The target is adenosylmethionine-8-amino-7-oxononanoate aminotransferase; the chain used here may be one domain of it.

Target sequence: MGKSCVVSQIDETDRRLIAAIQKAGRATNAELGAMAGVSPSSCHRRIARLEAIGVIQGYAGVIDRRAVGLAATVFVEITLSTQADDVLDAFEREVARIPEVLECHLMAGTADFLLKVVAADTDDFARIHRANLARLPGVAQMQSSFALRSVRESLAVPL

Starting nanobody, the first reference, numbered sequentially along the chain rather than by an antibody scheme: QVQLVESGGGSVQAGGSLRLSCAASGNLSGLFLMGWFRQGPGKEREGVASIDVDNGDAYYTDSVKGRFTISQDNAKNTIYLQMNSLKPEDTAMYFCAGYFDTEDSEYYSDIDKYWGRGTQVTVSS

Every structure and every binding outcome below is computed, not measured in a laboratory, so read each one as a prediction.

Step 1 makes three edits to the reference: L33→S in CDR1, Y59→D in CDR2 and S109→V in CDR3. The variant is predicted to bind worse, so the reference stays. Before the edits, L33 packs against target R49, Y59 lies on R49 and I53, and S109 touches target Y59. Afterwards the model finds no placement it can trust, so there are no new contacts to compare. One plausible factor is L33→S, which trades a greasy side chain for a small polar one, but the three edits are not separated.

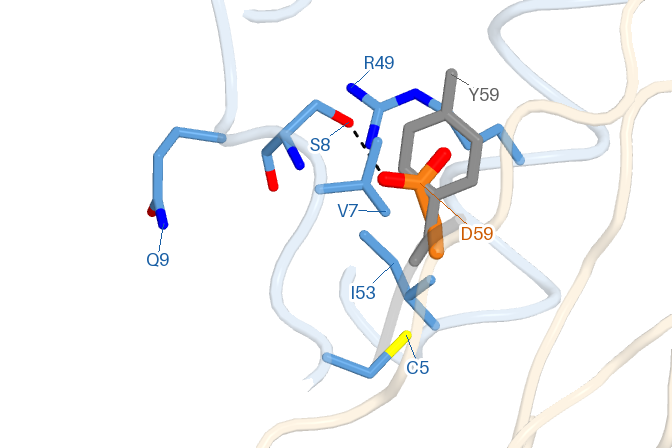
Edit Y59→D near target residues Q9, R49 and I53, with the old side chain in gray, the new one in orange and the target in blue. Here and below, any dashes link polar atoms that lie close in one sampled model; only those that persist from model to model count as bonds in the text.

Step 2 stays within CDR3, with E106→R, Y107→P and S109→R. Predicted binding is greatly improved, and the variant becomes the reference. R109 still packs on target Y59, and its side chain now also hydrogen-bonds to the backbone of G25. R106 keeps the backbone-to-backbone bond with N29 that E106 had, and its own backbone adds a second bond to N29. P107 gives up most of the packing that Y107 had on A27 and T28. The long, charged arginine at 109 probably helps by reaching a polar partner that serine did not, though the edits arrive together and none can take the credit alone.

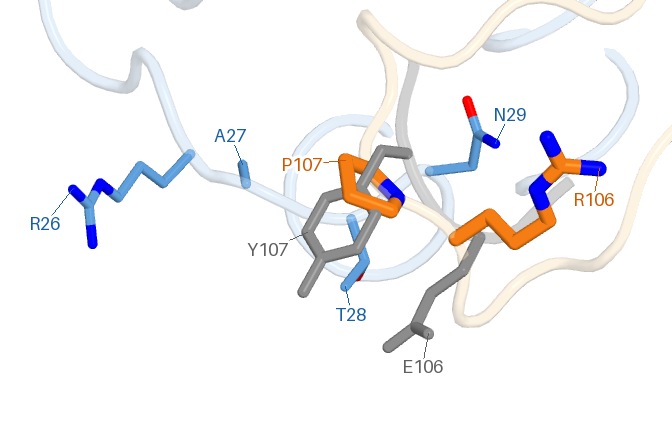
Edits E106→R and Y107→P beside target residues R26, A27, T28 and N29.

Step 3 combines Y59→G in CDR2 with D104→P, S105→D and D112→N in CDR3. Computed binding goes up, and these four edits are carried forward. The contacts do not show why. G59 merely grazes Q9 and I53, where Y59 had packed on Q9, R49 and I53. P104 keeps everything D104 had: backbone bonds with N29 and A30, and packing on P40. D105 stays at the edge of T28, and N112 lightly touches H44. Elsewhere D54 loses its salt bridge with R45, while L33 gains packing on A48 and V48 gains a backbone bond with A52.

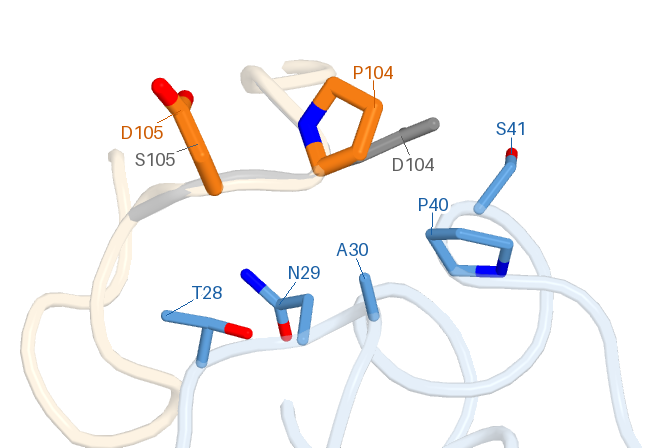
Edits D104→P and S105→D near target residues T28, N29, A30 and P40.

Step 4 applies G59→Y, P104→D and N112→P to the new reference. It is predicted to bind far worse, and the reference is kept. Two of these edits restore residues from the starting design, at positions where the reference has a glancing contact (G59) and a set of backbone bonds (P104). The third puts proline where N112 only brushes H44. The complex is not modelled with confidence, so the contacts cannot say which edit does the harm.

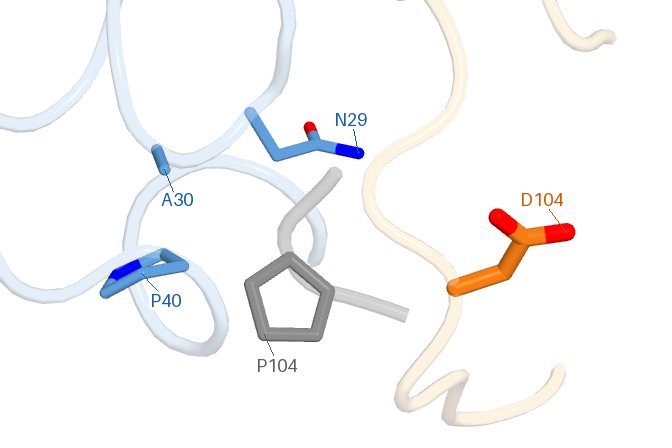
Edit P104→D near target residues N29, A30 and P40, with the variant laid onto the earlier design's pose.

Step 5 tries G59→N in CDR2 and Y99→L, R109→W and I111→Y in CDR3. Predicted affinity decreases sharply, and the reference is unchanged. In the reference, Y99 packs on A48 and A52, R109 bonds to the backbone of G25 and packs on Y59, and I111 lightly touches H44, I47, E51 and Y59. No dependable pose replaces these contacts. Replacing R109 with tryptophan removes a positive charge, which may weaken the polar contact at G25, but three other edits share the result.

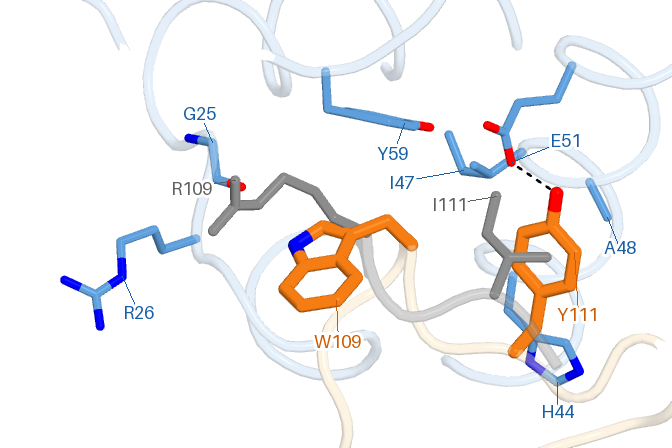
Edits R109→W and I111→Y near target residues G25, H44, E51 and Y59.

Step 6 edits L33→V in CDR1 and F100→I, D101→Y and E103→N in CDR3. The variant is predicted to bind far worse, so nothing is carried forward. D101 forms a salt bridge with target R45, F100 bonds to H44 through its backbone, L33 packs on A48 and R49, and E103 only skirts N29. The variant's own pose is too uncertain to read. The likeliest weakness is at 101, where tyrosine has no negative charge to pair with R45.

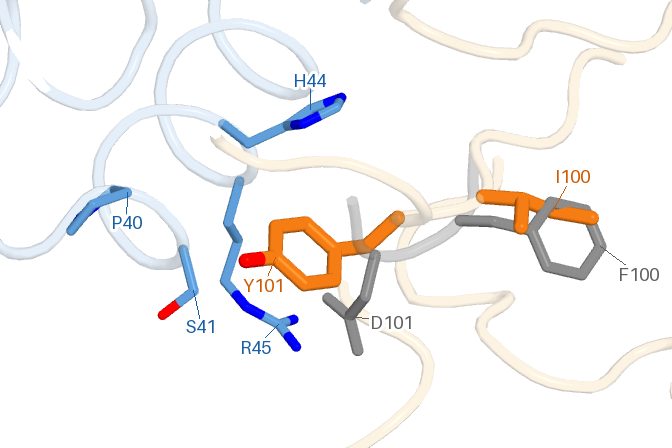
Edits D101→Y and F100→I near target residues P40, S41, H44 and R45.

Step 7 brings L33→W in CDR1 with D105→T and P107→H in CDR3. Computed binding goes down by a large margin, and the reference stands. L33 is the one residue of the three with real packing, on A48 and R49; D105 and P107 make only slight contacts, with T28 and with A27, T28 and N29. Tryptophan is much bulkier than leucine and may not fit in the same space. That remains a guess, since the model gives no firm pose.

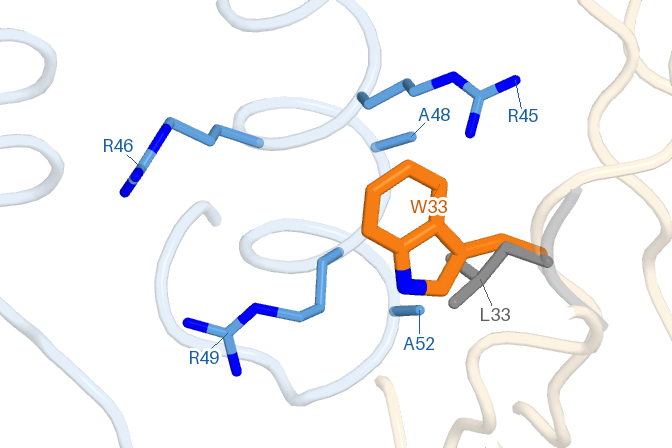
Edit L33→W near target residues A48, R49 and A52, with the variant laid onto the earlier design's pose.

Step 8 edits S50→Q and G59→M in CDR2, and D101→N and R109→M in CDR3. Predicted binding is reduced severely; the reference remains. S50 and G59 are small residues making light contacts, S50 with R49, A52 and I53, and G59 with Q9 and I53. D101 and R109 do more, through the salt bridge to R45 and the bond to the backbone of G25. Both lose their charge here, which probably costs more than the larger CDR2 side chains return, though no trustworthy pose is available to check.

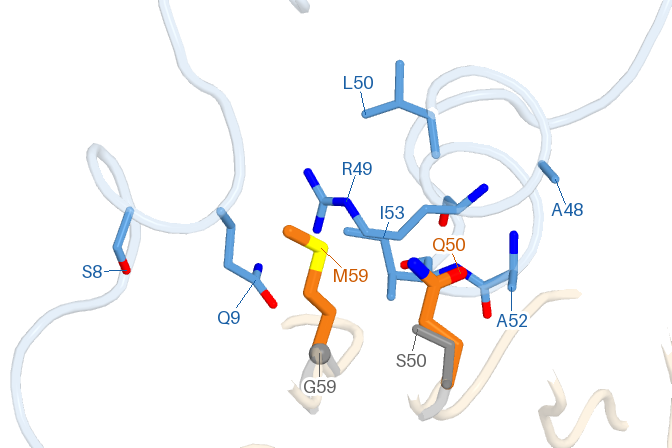
Edits G59→M and S50→Q near target residues Q9, R49, A52 and I53, with the variant laid onto the earlier design's pose.

Step 9 takes S50→K and D54→S from CDR2 and E103→T and Y108→K from CDR3. It is predicted to bind far worse, and the reference does not move. Y108 is the most heavily engaged of the four: it packs on I21, A24, A27, N29, L32, I47 and Y59, its side chain bonds to the backbones of I21 and A24, and its backbone pairs with A27. D54 and E103 barely meet R45 and N29. A charged lysine is a poor match for such a greasy pocket, which may explain part of the loss; again the pose is unreliable.

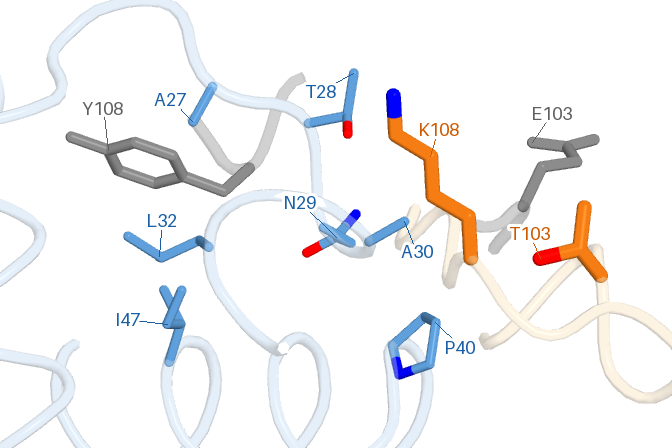
Edits Y108→K and E103→T near target residues A27, N29, L32 and I47, with the variant laid onto the earlier design's pose.

Step 10 is all CDR3: Y99→F, T102→S, P104→D and P107→S. Predicted binding is essentially unchanged, so the reference is retained. Here the contacts agree with the outcome. F99 packs on A48 and A52 as Y99 did, S102 still packs on H44, D104 keeps its backbone bonds with N29 and A30 and its packing on P40, and S107 grazes the same three residues as P107. Each swap keeps the contacts of the residue it replaces, which is probably why so little changes.

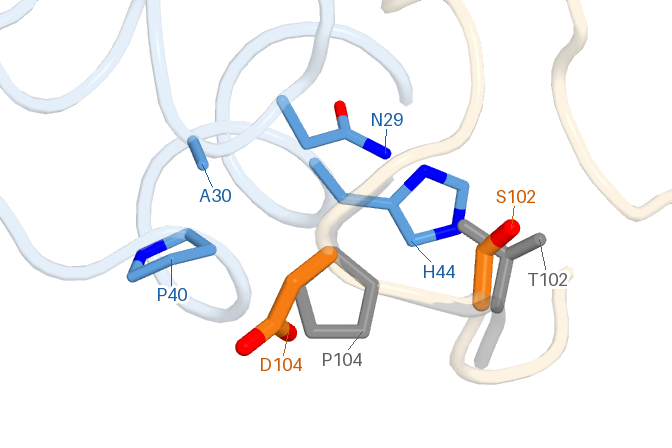
Edits P104→D and T102→S near target residues N29, A30, P40 and H44.

Step 11 edits L33→E in CDR1 and D101→Q, P107→Y and K113→Y in CDR3. Predicted affinity decreases greatly, and the reference holds. Two salt bridges are at stake, D101 with R45 and K113 with E51, and neither glutamine nor tyrosine carries the charge to keep them. That is a reasonable inference for the drop, but L33→E also puts a charge where leucine packs on A48 and R49, and the pose cannot be relied on.

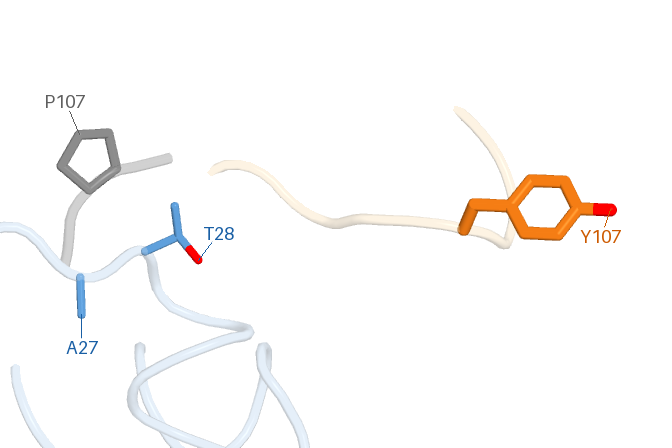
Edit P107→Y near target residues A27 and T28, with the variant laid onto the earlier design's pose.

Step 12 joins D54→S in CDR2 to P107→D, Y108→F and I111→A in CDR3. The variant is predicted to bind better and becomes the reference. F108 loses the side-chain bonds to I21 and A24 but still packs on I21, A27, L32, I47 and Y59, and its backbone still pairs with A27. S54 touches nothing steadily, and A111 just reaches H44 and E51. D107 now comes near R26 as well as A27, T28 and N29. A negative charge beside that arginine may help, all the more because R109 now sits close to R26 with the same charge. The four edits are not tested apart.

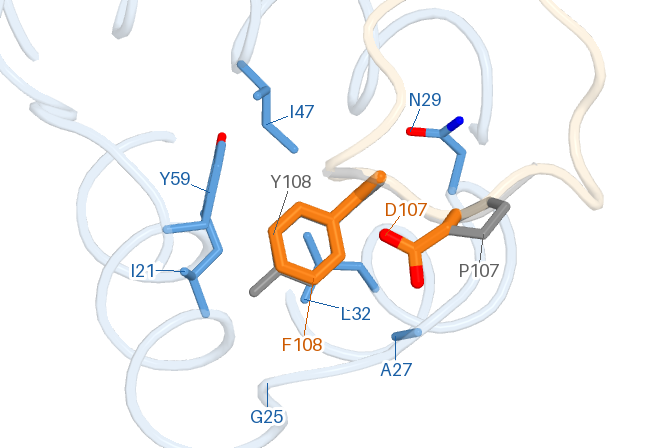
Edits Y108→F and P107→D near target residues I21, A27, L32, I47 and Y59.

Step 13 edits V53→T and G59→Y in CDR2, and D107→S and F108→Y in CDR3. The variant is predicted to bind far worse, and the reference stays. Some contacts actually grow: Y59 packs on Q9, R49 and I53, and Y108 bonds through its side chain to the backbone of A24. Against that, Y108 no longer packs on I47, S107 loses touch with R26, and V48 and A49 lose their backbone bonds with A52. Position 53 touches nothing either way. These changes do not clearly account for so large a drop.

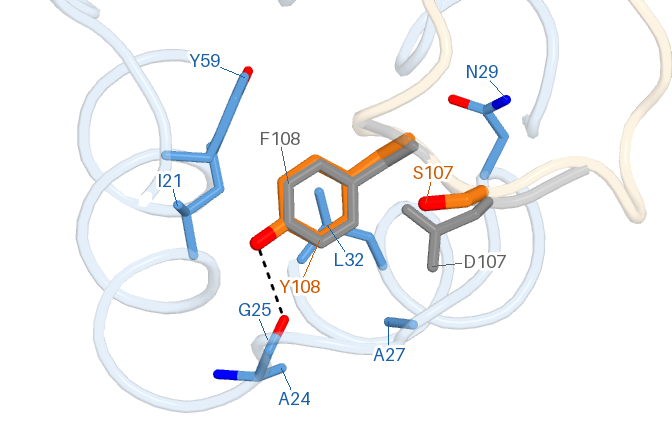
Edits F108→Y and D107→S near target residues I21, A24, A27, L32 and Y59.

Step 14 repeats G59→Y and D107→S, now with P104→D and A111→I. Computed binding goes down, and the reference is kept. Y59 again packs on Q9, R49 and I53, I111 packs on H44, A48 and E51, and D104 matches P104 contact for contact. Yet S107 again misses R26, L33 no longer packs on A48, and V48 again loses its bond with A52. Losing the negative charge near R26 may matter, but the contacts alone do not settle it.

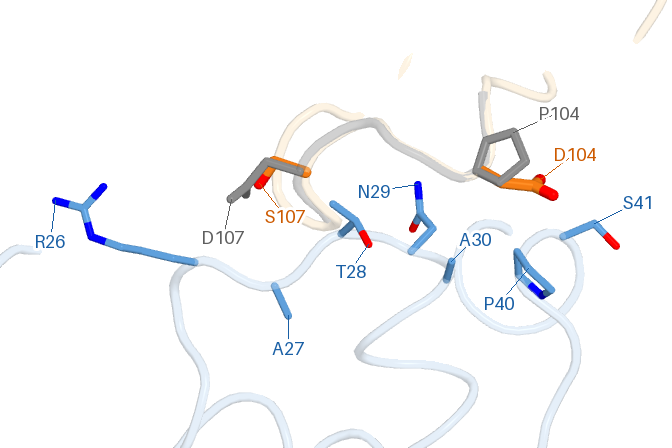
Edits P104→D and D107→S near target residues R26, T28, N29, A30 and P40.

Step 15 edits F32→L in CDR1 and Y99→R, P104→Q and F108→V in CDR3. Predicted binding is reduced drastically, leaving the reference in place. F32 packs on H44, R45 and A48; Y99 packs on A48 and bonds to E51; F108 fills the pocket around I21, L32 and I47. All three lose their aromatic ring, and the smaller valine probably fills that pocket less well. The model offers no solid pose to confirm it.

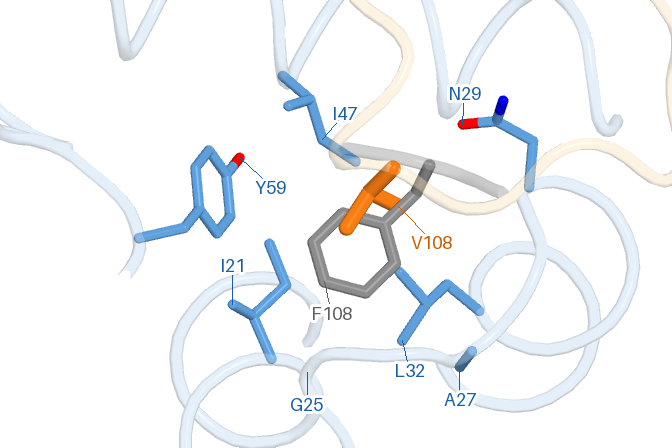
Edit F108→V near target residues I21, A27, L32, I47 and Y59.

Step 16 edits D101→W, T102→N, R106→L and F108→L, all in CDR3. The variant is predicted to bind far worse, and the reference is not replaced. This time the lost contacts are visible. W101 packs on S41 and R45 but has no salt bridge, L106 loses both hydrogen bonds with N29, and L108 loses its packing and backbone bond with A27. N102 does gain a bond to H44. The missing charge pair at R45 is a likely contributor, alongside the other losses.

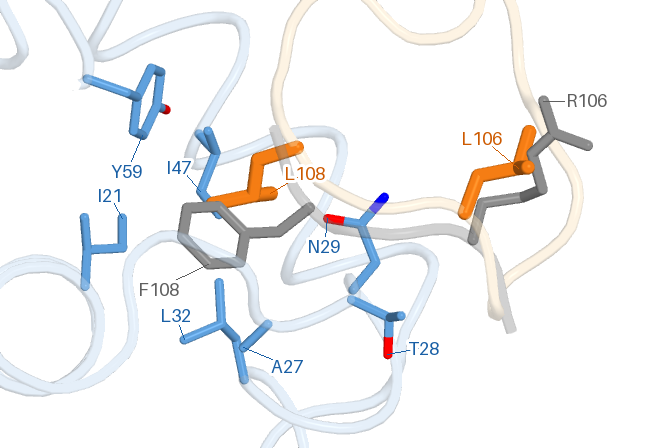
Edits F108→L and R106→L near target residues I21, A27, N29, L32 and I47.

Step 17 edits F32→S and L33→I in CDR1, S50→N in CDR2 and Y99→S in CDR3. Predicted affinity falls steeply, and the reference is unchanged. F32 and Y99 both rest on A48, with F32 also covering H44 and R45 and Y99 bonding to E51. Serine is small and polar, so it probably cannot replace either aromatic surface. L33→I is a milder change, and its share is unknown because the pose is not dependable.

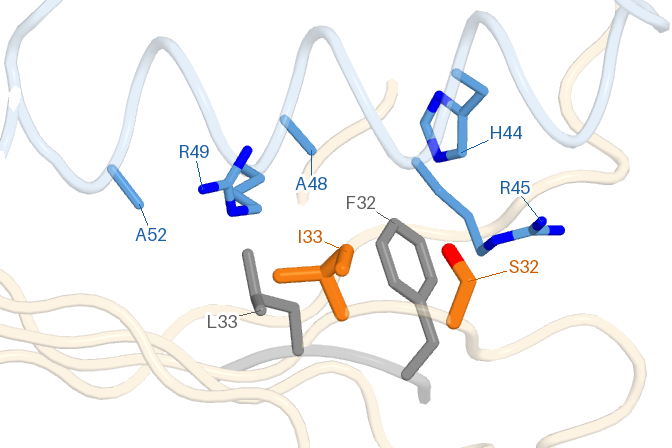
Edits L33→I and F32→S near target residues H44, R45, A48 and R49.

The best design overall is the one from step 12, predicted to bind far better than the starting nanobody: QVQLVESGGGSVQAGGSLRLSCAASGNLSGLFLMGWFRQGPGKEREGVASIDVSNGDAGYTDSVKGRFTISQDNAKNTIYLQMNSLKPEDTAMYFCAGYFDTEPDRDFRDANKYWGRGTQVTVSS

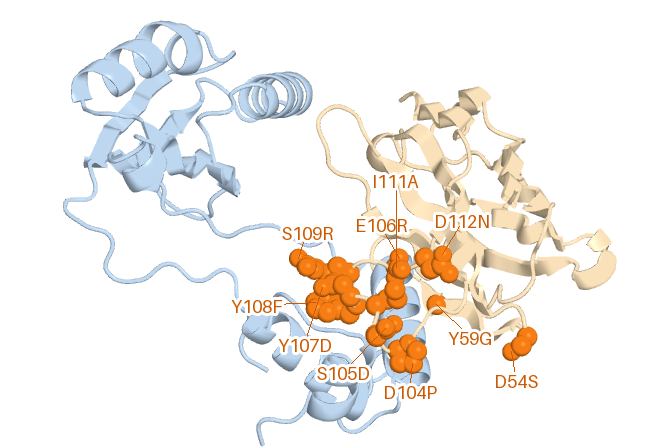
The whole final complex, with the target in pale blue, the binder in pale orange and the side chains that differ from the start as orange spheres.

What does this target want from a binder? The predictions favor a CDR3 that carries most of the interface, with CDR1 supporting it. At 108 they favor an aromatic ring in the pocket formed by I21, A27, L32, I47 and Y59: tyrosine and phenylalanine both occur in references, while lysine, valine and leucine appear only in variants that fare far worse. At 99 an aromatic also looks best, with phenylalanine tolerated in step 10 and leucine, arginine and serine all in poor company. F32 and L33 are best left alone, since every replacement tried there comes with a predicted loss.

Charge matters at three places. Keep D101 opposite R45, and K113 opposite E51, though K113 is tested only once. Keep R109, whose side chain reaches the backbone of G25; valine, tryptophan and methionine there all accompany losses. R106 arrived in the same step as R109, so its own value is unproven.

Other positions ask for less. At 107, proline, serine and aspartate all appear in designs that hold up, whereas histidine and a return to tyrosine do not; aspartate near R26 is the current choice. At 104, proline and aspartate make the same contacts, and step 10 shows no clear preference. At 59, glycine is favored even though tyrosine makes more contacts, a reminder that added contact does not guarantee better predicted binding. S50 is also best kept small. D54 can go, since its salt bridge had already vanished in an improved design.

Above all, avoid removing the charges at 101 and 109, or putting charged or small side chains where the aromatics pack. Most of these edits were tried in groups, so treat each lesson as a lead to test one change at a time.